Side-chain recognition between a minibinder and an aminoglycoside phosphotransferase domain-containing protein

The target is an aminoglycoside phosphotransferase domain-containing protein: MESTYKTRLTSEQLDSIVQQHFNTGIQEYKEMTDGWANHAYFITKNDGQMVVLKIAPSNGIKLMRCEQHVMVAEVEALRLAAELQGVPVPRVLAYDPSLTQVPAEYFIMEYMPGAPYNKVKDQYSVEEQQSIEQQLGVYNRRINEIKGERFGYFSEKKPKYTTWKEAFLSLMDDMLADSKAAGVEFSIRYEELERLIQQKSDVLDDVKEPVLVHWDLWDGNVFVEAGKITAIIDFERSLWADPLMEHYFSHFNNTSGFLKGYGRAVTTESERKRRSLYDLYFDLALRIECPYRQYDNKEHIQWTIDNLEEGIKRFQSS

The starting minibinder is: MELTDEFFADNTKDELEFIFNELLKNDDDEAKEFLAALKKYADDTGDEEYTQLYLRFRYHYYRR

This is the structural model for those sequences.
Amino acid sequence: MESTYKTRLTSEQLDSIVQQHFNTGIQEYKEMTDGWANHAYFITKNDGQMVVLKIAPSNGIKLMRCEQHVMVAEVEALRLAAELQGVPVPRVLAYDPSLTQVPAEYFIMEYMPGAPYNKVKDQYSVEEQQSIEQQLGVYNRRINEIKGERFGYFSEKKPKYTTWKEAFLSLMDDMLADSKAAGVEFSIRYEELERLIQQKSDVLDDVKEPVLVHWDLWDGNVFVEAGKITAIIDFERSLWADPLMEHYFSHFNNTSGFLKGYGRAVTTESERKRRSLYDLYFDLALRIECPYRQYDNKEHIQWTIDNLEEGIKRFQSS
Amino acid sequence: MELTDEFFADNTKDELEFIFNELLKNDDDEAKEFLAALKKYADDTGDEEYTQLYLRFRYHYYRR
Repeated sequence: MESTYKTRLTSEQLDSIVQQHFNTGIQEYKEMTDGWANHAYFITKNDGQMVVLKIAPSNGIKLMRCEQHVMVAEVEALRLAAELQGVPVPRVLAYDPSLTQVPAEYFIMEYMPGAPYNKVKDQYSVEEQQSIEQQLGVYNRRINEIKGERFGYFSEKKPKYTTWKEAFLSLMDDMLADSKAAGVEFSIRYEELERLIQQKSDVLDDVKEPVLVHWDLWDGNVFVEAGKITAIIDFERSLWADPLMEHYFSHFNNTSGFLKGYGRAVTTESERKRRSLYDLYFDLALRIECPYRQYDNKEHIQWTIDNLEEGIKRFQSS
Repeated sequence: MELTDEFFADNTKDELEFIFNELLKNDDDEAKEFLAALKKYADDTGDEEYTQLYLRFRYHYYRR
């Protein structure tokens, strides 16, 4: 489904952008419209080299608070991750937040080979899948070795906190406010869920050191070719946080390969309780994005409703 | 395919995931049947590892 929020560029605008940043023309380009708000152009320059232009939704679109200022966050996170030796992330080649060339922020990055793992997983044996997921664990741990000074989302336009508890409660407060504004209902009252979150939040004090967390590192954001990870992409939700917030520690992931590569599992009571908060946040995000992204697939929407209700019940008993 | 208790007990979780990923690509109806049978098996045994497996496969089913 194509979102009405996507910013489409003319061939003249694309030519102007590529001329400005690379002093060359475009041999060909392909518009990629996968995802609701992410709009990308695969561009072959006249020298035969490929780049990817990613363009933000136009200004004035109502976004979930967690989706505000994500392009600057992605650029900053990618620049940090690119300093890691041997972690395959695209290099940022240009970033233009000015709105002067086009009425949206954009950045340009390296083209990365491979195909999304979620699309090609079945082409690999069990042993190959375990090897790929172990590689992912190693790379995710390397990313989480990047330290920050304060907790919170990356953009300088987002608040930062000295404690993880403050940061995470702020993220959750934003999510619940956006949920209420969208008219989402739960089987329990908003006030009751808010009380439970607060009641269970003291374990967040166990997190002392902010690290770079990708947060959205599911199979669709991992590129694979010939049994090897060739790219990790889509850092737009990155934050300074608890590394246990990463996708592969979730209640519906944490494969043995990933955990072996990462070198850690969710084992202590503090860790399990922190994951229960993060699982709730993720279940809320899945549900709430439906009205904000104007999804109309009824089976998908119903799954997010059911998944959230199951998640609230698990959270109540955790 | 016969989705019996023996089927789930006799395959490793990695083997079950491989089979499920094949169904995701090739046969939506069998993928749904697999999910329903896995849920029943997890519920009947009370085995938390199979509950986690069900949640993972359901997530991949709806995120494909």

All structures and binding changes described here are computed predictions, not measurements.

1. The binder edits Y59N and Y62F sharply decrease predicted affinity relative to the template, meaning the best design so far, here the starting sequence. In the template's fourth helix, Y59 nestles among target H247, F252, F282 and W303, and Y62 also leans on W303. The variant cannot be placed reliably. Losing the ring at 59 is a plausible cause, although the edits are not tested separately.

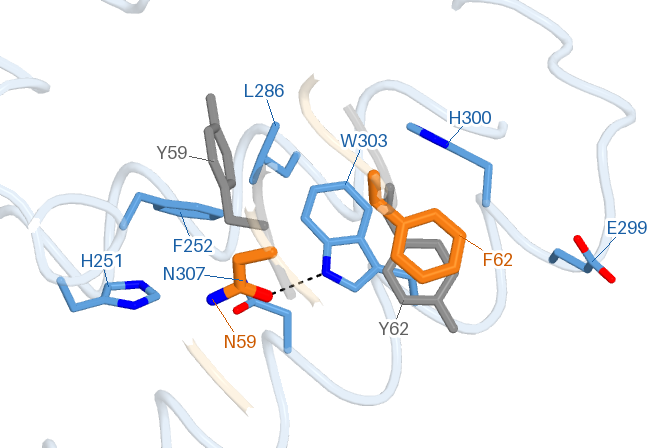
Y59N and Y62F, with old side chains in gray, new ones in orange, and target residues including F252 and W303 in blue. Each close-up shows one of several predicted models, with close polar atoms joined by dashes; a bond that most other predictions lack is treated as absent in the text.

2. With D14Q and Y59L, computed binding goes down. Binder residue 14 rests on target V126 either way. Leucine at 59 keeps target F252, F282 and W303 but loses H247, suggesting that a shorter aliphatic group fills this aromatic site less well.

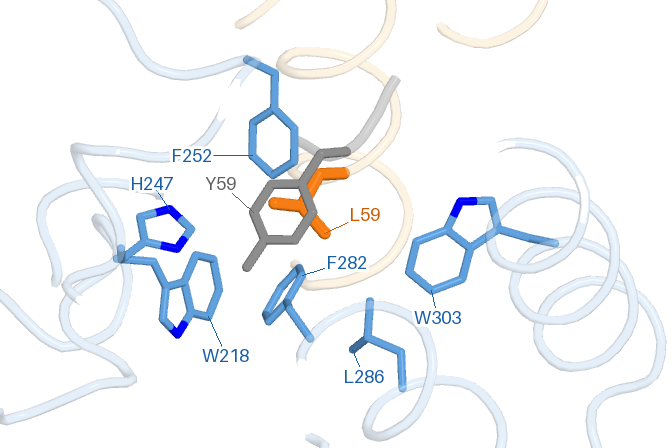
Y59L among target H247, F252, F282 and W303.

3. The design carrying A36R and L55H is predicted to bind more tightly and becomes the template. Binder position 36 makes no lasting target contact before or after. At 55, leucine only grazes the target, whereas histidine packs against target E310 and hydrogen-bonds to it. Giving this carboxylate a polar partner is the likelier source of the gain.

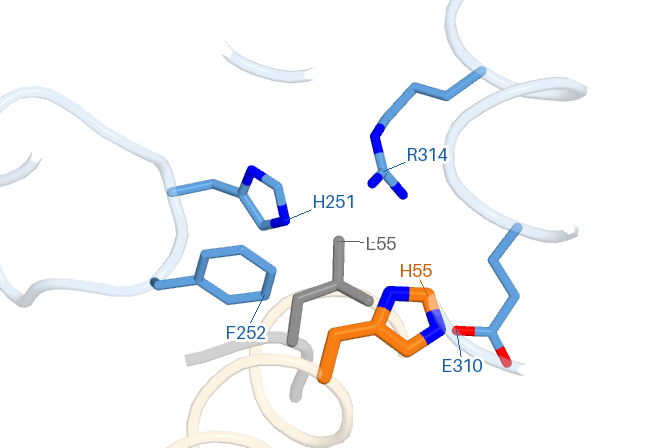
L55H near target H251, F252, E310 and R314.

4. Together, N21Y, R58Y and R63V are computed to be unfavorable. The template's R58 and R63 form salt bridges with target E310 and D216, respectively. Their neutral replacements both lie against target W303, while binder Y21 finds no steady partner. The binder also shifts and its H55 loses the hydrogen bond to target E310, so several lost polar contacts may share the cost.

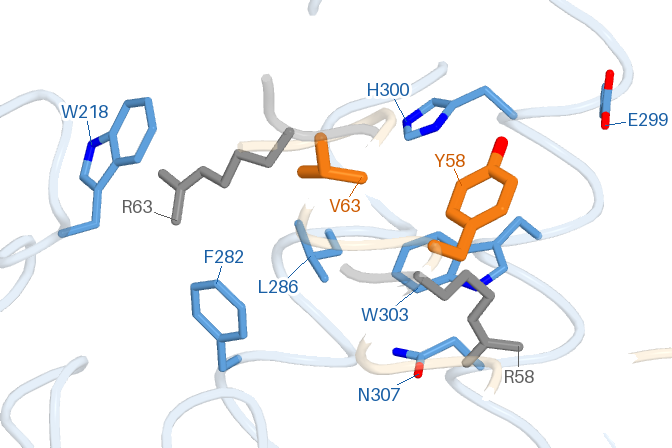
R58Y and R63V with target W218, H300 and W303.

5. Computed binding goes down steeply with H55N, R56W and H60I. All three original residues make hydrogen bonds to the target: H55 to E310, R56 to the N253 backbone and H60 to the F252 backbone. The variant has no dependable bound model, so disruption of these bonds remains an inference.

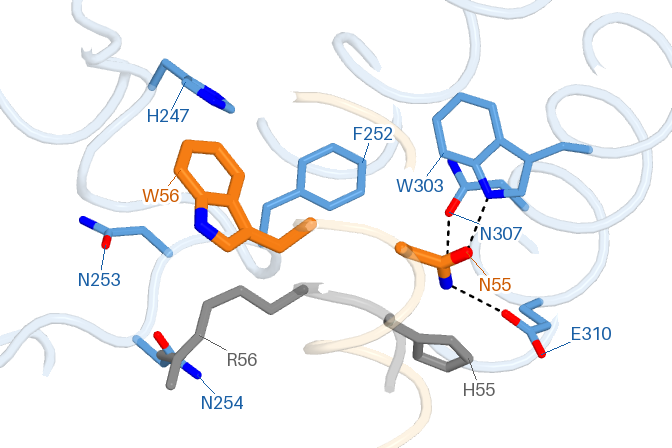
H55N and R56W near target F252, N253 and E310.

6. Combining R56Q with Y59H greatly decreases predicted affinity. In the template, R56 lies along target loop residues F252 to N254, and Y59 both packs against and hydrogen-bonds to target H247. The new contacts are uncertain, but the smaller, more polar histidine may be a poor match for the aromatic site.

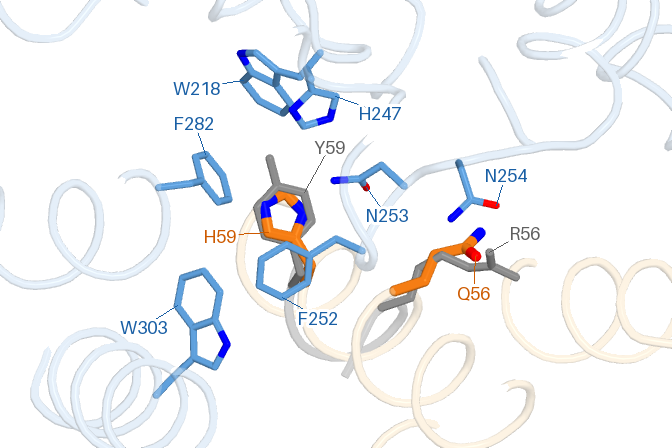
R56Q and Y59H with target H247, F252, N253 and F282.

7. A design with N26Y, H55K and Y59F is predicted to bind more weakly. Lysine at 55 gives up the hydrogen bond to target E310 and brings positive charge close to target R314. Phenylalanine at 59 preserves the aromatic packing but lacks the hydroxyl that bonds to target H247. Either change could matter, while binder residue 26 stays peripheral.

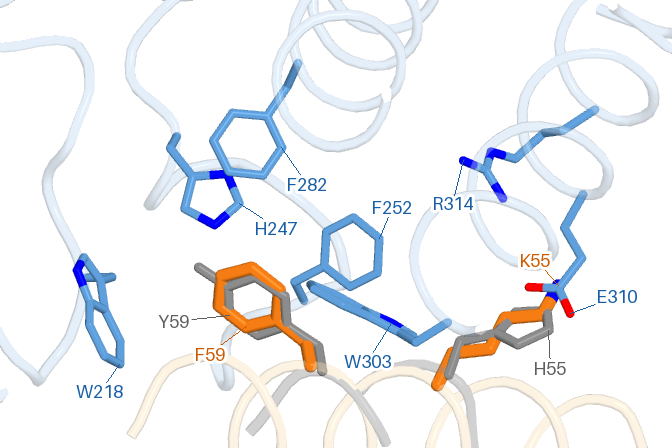
H55K and Y59F with target H247, F252, E310 and R314.

8. The pair N21M and R63W is computed to be strongly unfavorable. The template's N21 only brushes the target, but its R63 pairs with target D216 and rests on W218. Tryptophan removes that charge and adds rigid bulk, which may be why no trustworthy complex emerges.

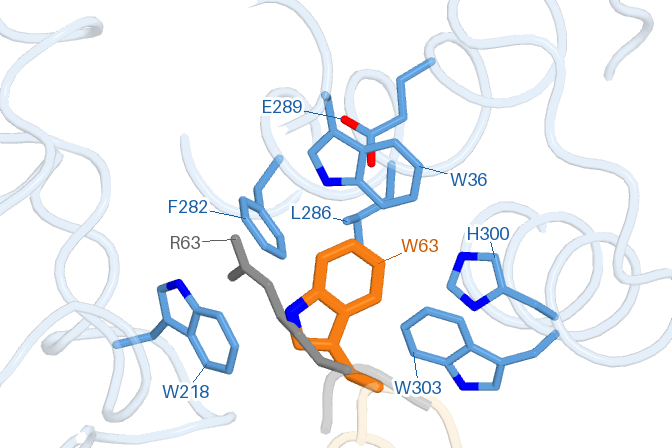
R63W near target W218, H300 and W303.

9. With R58E and R63E, predicted affinity decreases sharply. Both edits put negative charge where the binder had salt bridges to acidic target residues, E310 and D216. Repulsion is a reasonable explanation, though the variant's placement is too uncertain to show it.

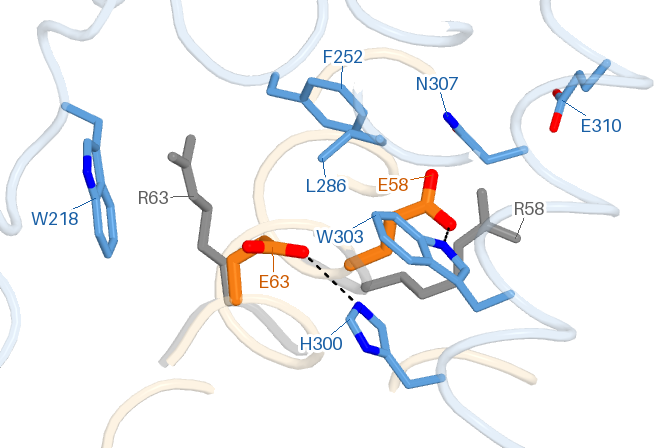
R58E and R63E with target W218, W303 and E310.

10. Computed binding goes up with E22Y and R58I, and both edits pass into the template. Tyrosine at 22 removes a negative charge beside target D122. Isoleucine at 58 keeps the packing on target W303, and although the arginine's salt bridge disappears, binder K39 now pairs with target E310. Relief of repulsion and this exchange of partners may both contribute. Binder H55 also gains a hydrogen bond to target H251.

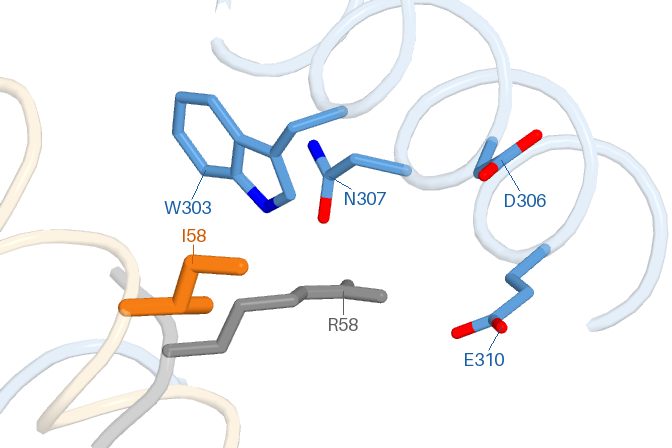
R58I beside target W303, N307 and E310.

11. The edits K25R, N26H and R56G increase predicted affinity, and all three are carried forward. Binder residue 25 trades a salt bridge with target D122 for packing against it, and residue 26 still has no steady contact. Glycine at 56 gives up most of the contact with target F252. These contacts do not explain the gain.

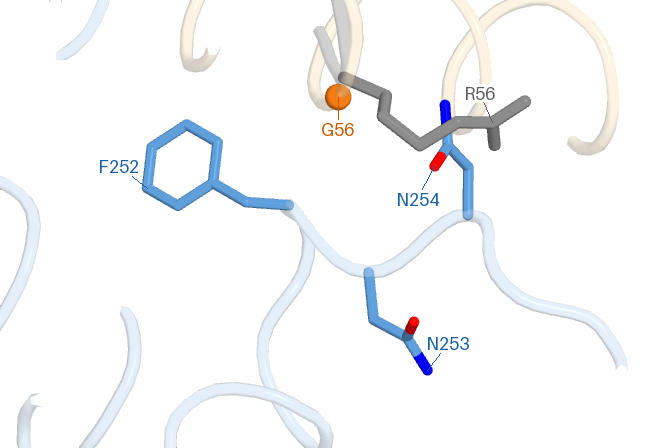
R56G beside target F252, N253 and N254.

12. The design bearing R25D, L53F and Y62G is predicted to bind far more weakly. The template's Y62 lies across target E299, H300 and W303 and hydrogen-bonds to the E299 backbone. Glycine deletes that side chain, while aspartate at 25 could repel target D122. Binder L53 has little contact to lose. Without a reliable model of the complex, the causes remain tentative.

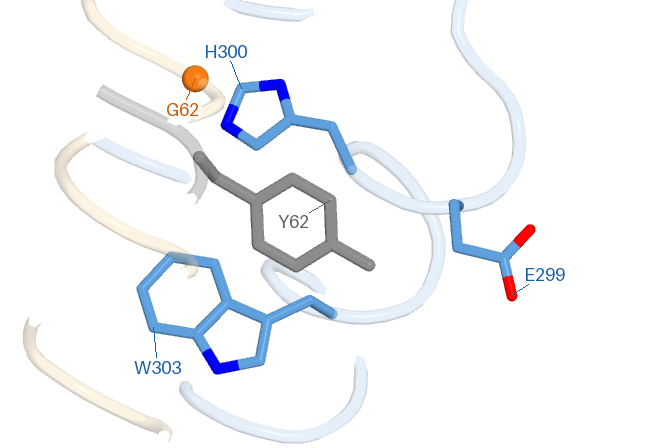
Y62G with target E299, H300 and W303.

13. After D14A and F57N, computed binding is essentially unchanged, and the template is retained. Alanine at 14 loosens the contact with target V126, and binder residue 57 loses only a glancing touch on target N254. Both contacts seem dispensable, although a new hydrogen bond from binder E17 to target N254 may offset a small cost.

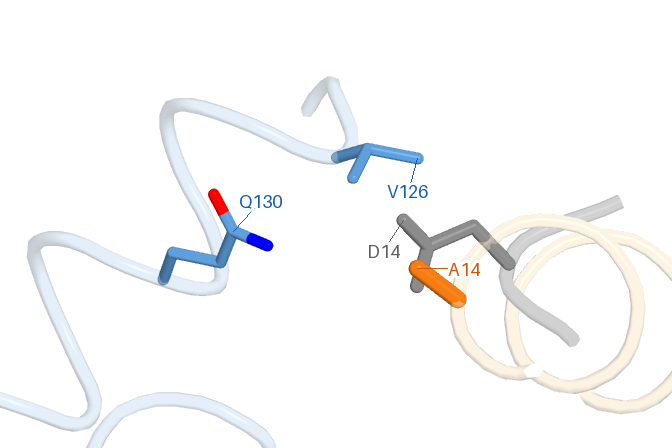
D14A near target V126 and Q130.

14. Q52N with H55L is computed to be unfavorable. The shorter amide at 52 no longer bonds to the target's N253 backbone or packs along N253 and N254. Leucine at 55 still touches target H251 and F252 but cannot hydrogen-bond to H251. The bridge from binder K39 to target E310 also goes. Packing alone appears insufficient at this polar patch.

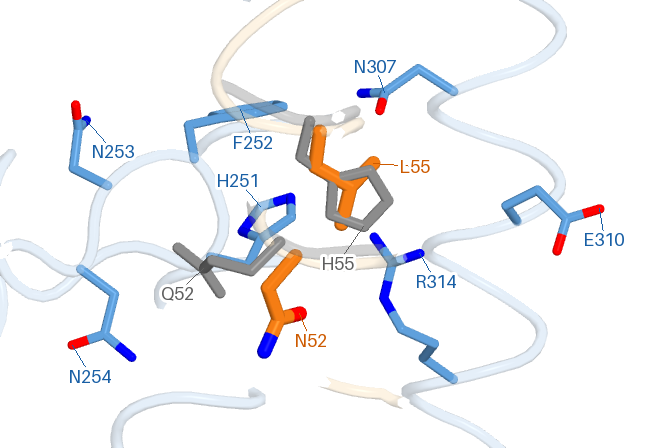
Q52N and H55L with target H251, F252, N253 and N254.

15. Predicted affinity decreases greatly with D14A, Y62V and R64P. Valine at 62 keeps target H300 and W303 but loses E299, including the backbone hydrogen bond, and binder Y59 parts from target W303. Since D14A is tolerated in design 13 and binder residue 64 is marginal to the interface, Y62V is the leading suspect, though proline could also disturb the end of the helix.

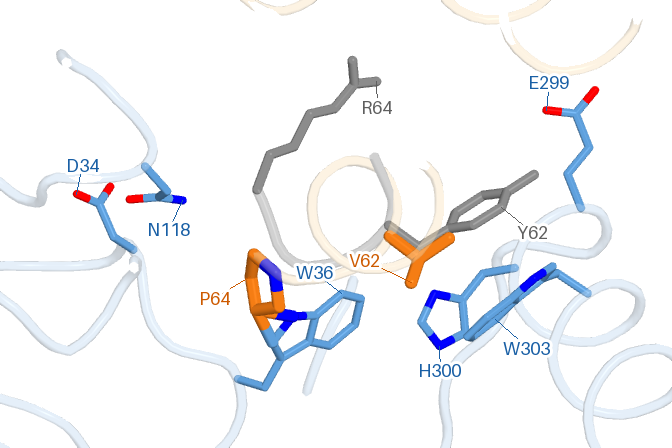
Y62V and R64P with target N118, E299, H300 and W303.

16. With Q52H, Y62K and R63F, computed binding goes down by a wide margin. The binder shifts, with H52 now hydrogen-bonding to target E310 and R314, and the F63 backbone to target N118. However, lysine at 62 retains only target W303, and the salt bridges from binder E17 to target K121 and from binder K32 to target E299 break. The new bonds apparently fail to repay these losses.

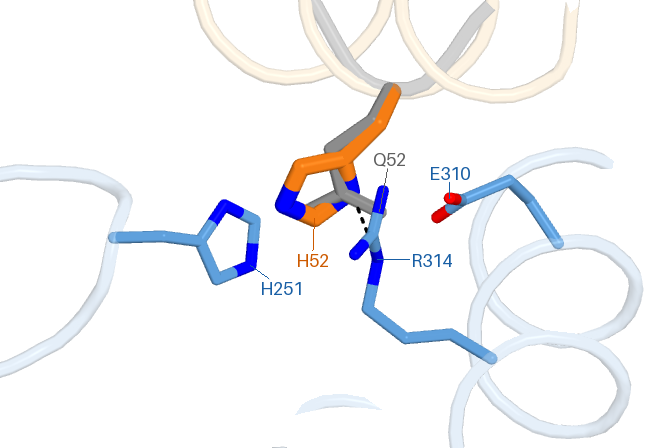
Q52H near target H251, E310 and R314, with the old binder superimposed on the new pose.

17. The design with G56T and Y59W is predicted to bind more weakly. Threonine adds a hydrogen bond to the target's F252 backbone and packs against N254. Tryptophan keeps most of the tyrosine's neighbors but loses target W303, and binder H55 separates from target H251. The added bulk may unsettle the fit of the helix.

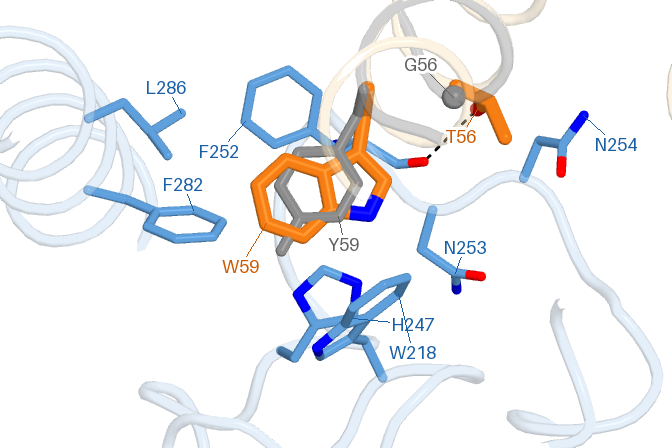
G56T and Y59W among target W218, H247, F252, N254 and F282.

Design 11 is the best of the series and is predicted to bind far more tightly than the start, with a confidently modelled interface. It carries E22Y, K25R, N26H, A36R, L55H, R56G and R58I.

Its sequence is: MELTDEFFADNTKDELEFIFNYLLRHDDDEAKEFLRALKKYADDTGDEEYTQLYHGFIYHYYRR

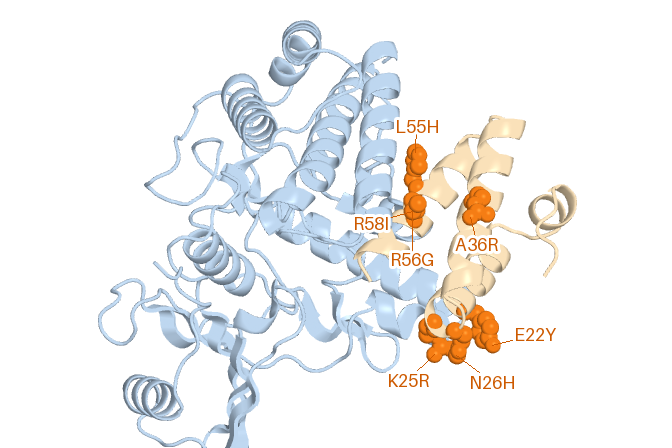
The final complex, with the target in pale blue, the binder in pale orange and side chains that differ from the start as orange spheres.

The predictions favor a binder whose fourth helix presents two tyrosines. Y59 occupies the site formed by target W218, H247, F252, F282, L286 and W303, while Y62 covers target E299, H300 and W303 and bonds to the E299 backbone. Every design that replaces either has lower predicted affinity, even with another aromatic residue, although other edits always accompany the change.

Around these anchors, the favored side chains are hydrogen-bonding ones of suitable reach: binder Q52 for the target's N253 backbone, H55 for target H251 and H60 for target D219. Binder position 58 can be hydrophobic against target W303, position 56 needs no side chain, and position 63 fares best as arginine beside target W218. Farther out, binder E17, K32 and K39 complement the charges of target K121, E299 and E310, respectively. The predictions argue against acidic residues facing target D122, D216 or E310, lysine at binder position 55 near target R314, and new local contacts that come at the price of moving the binder off its existing ones.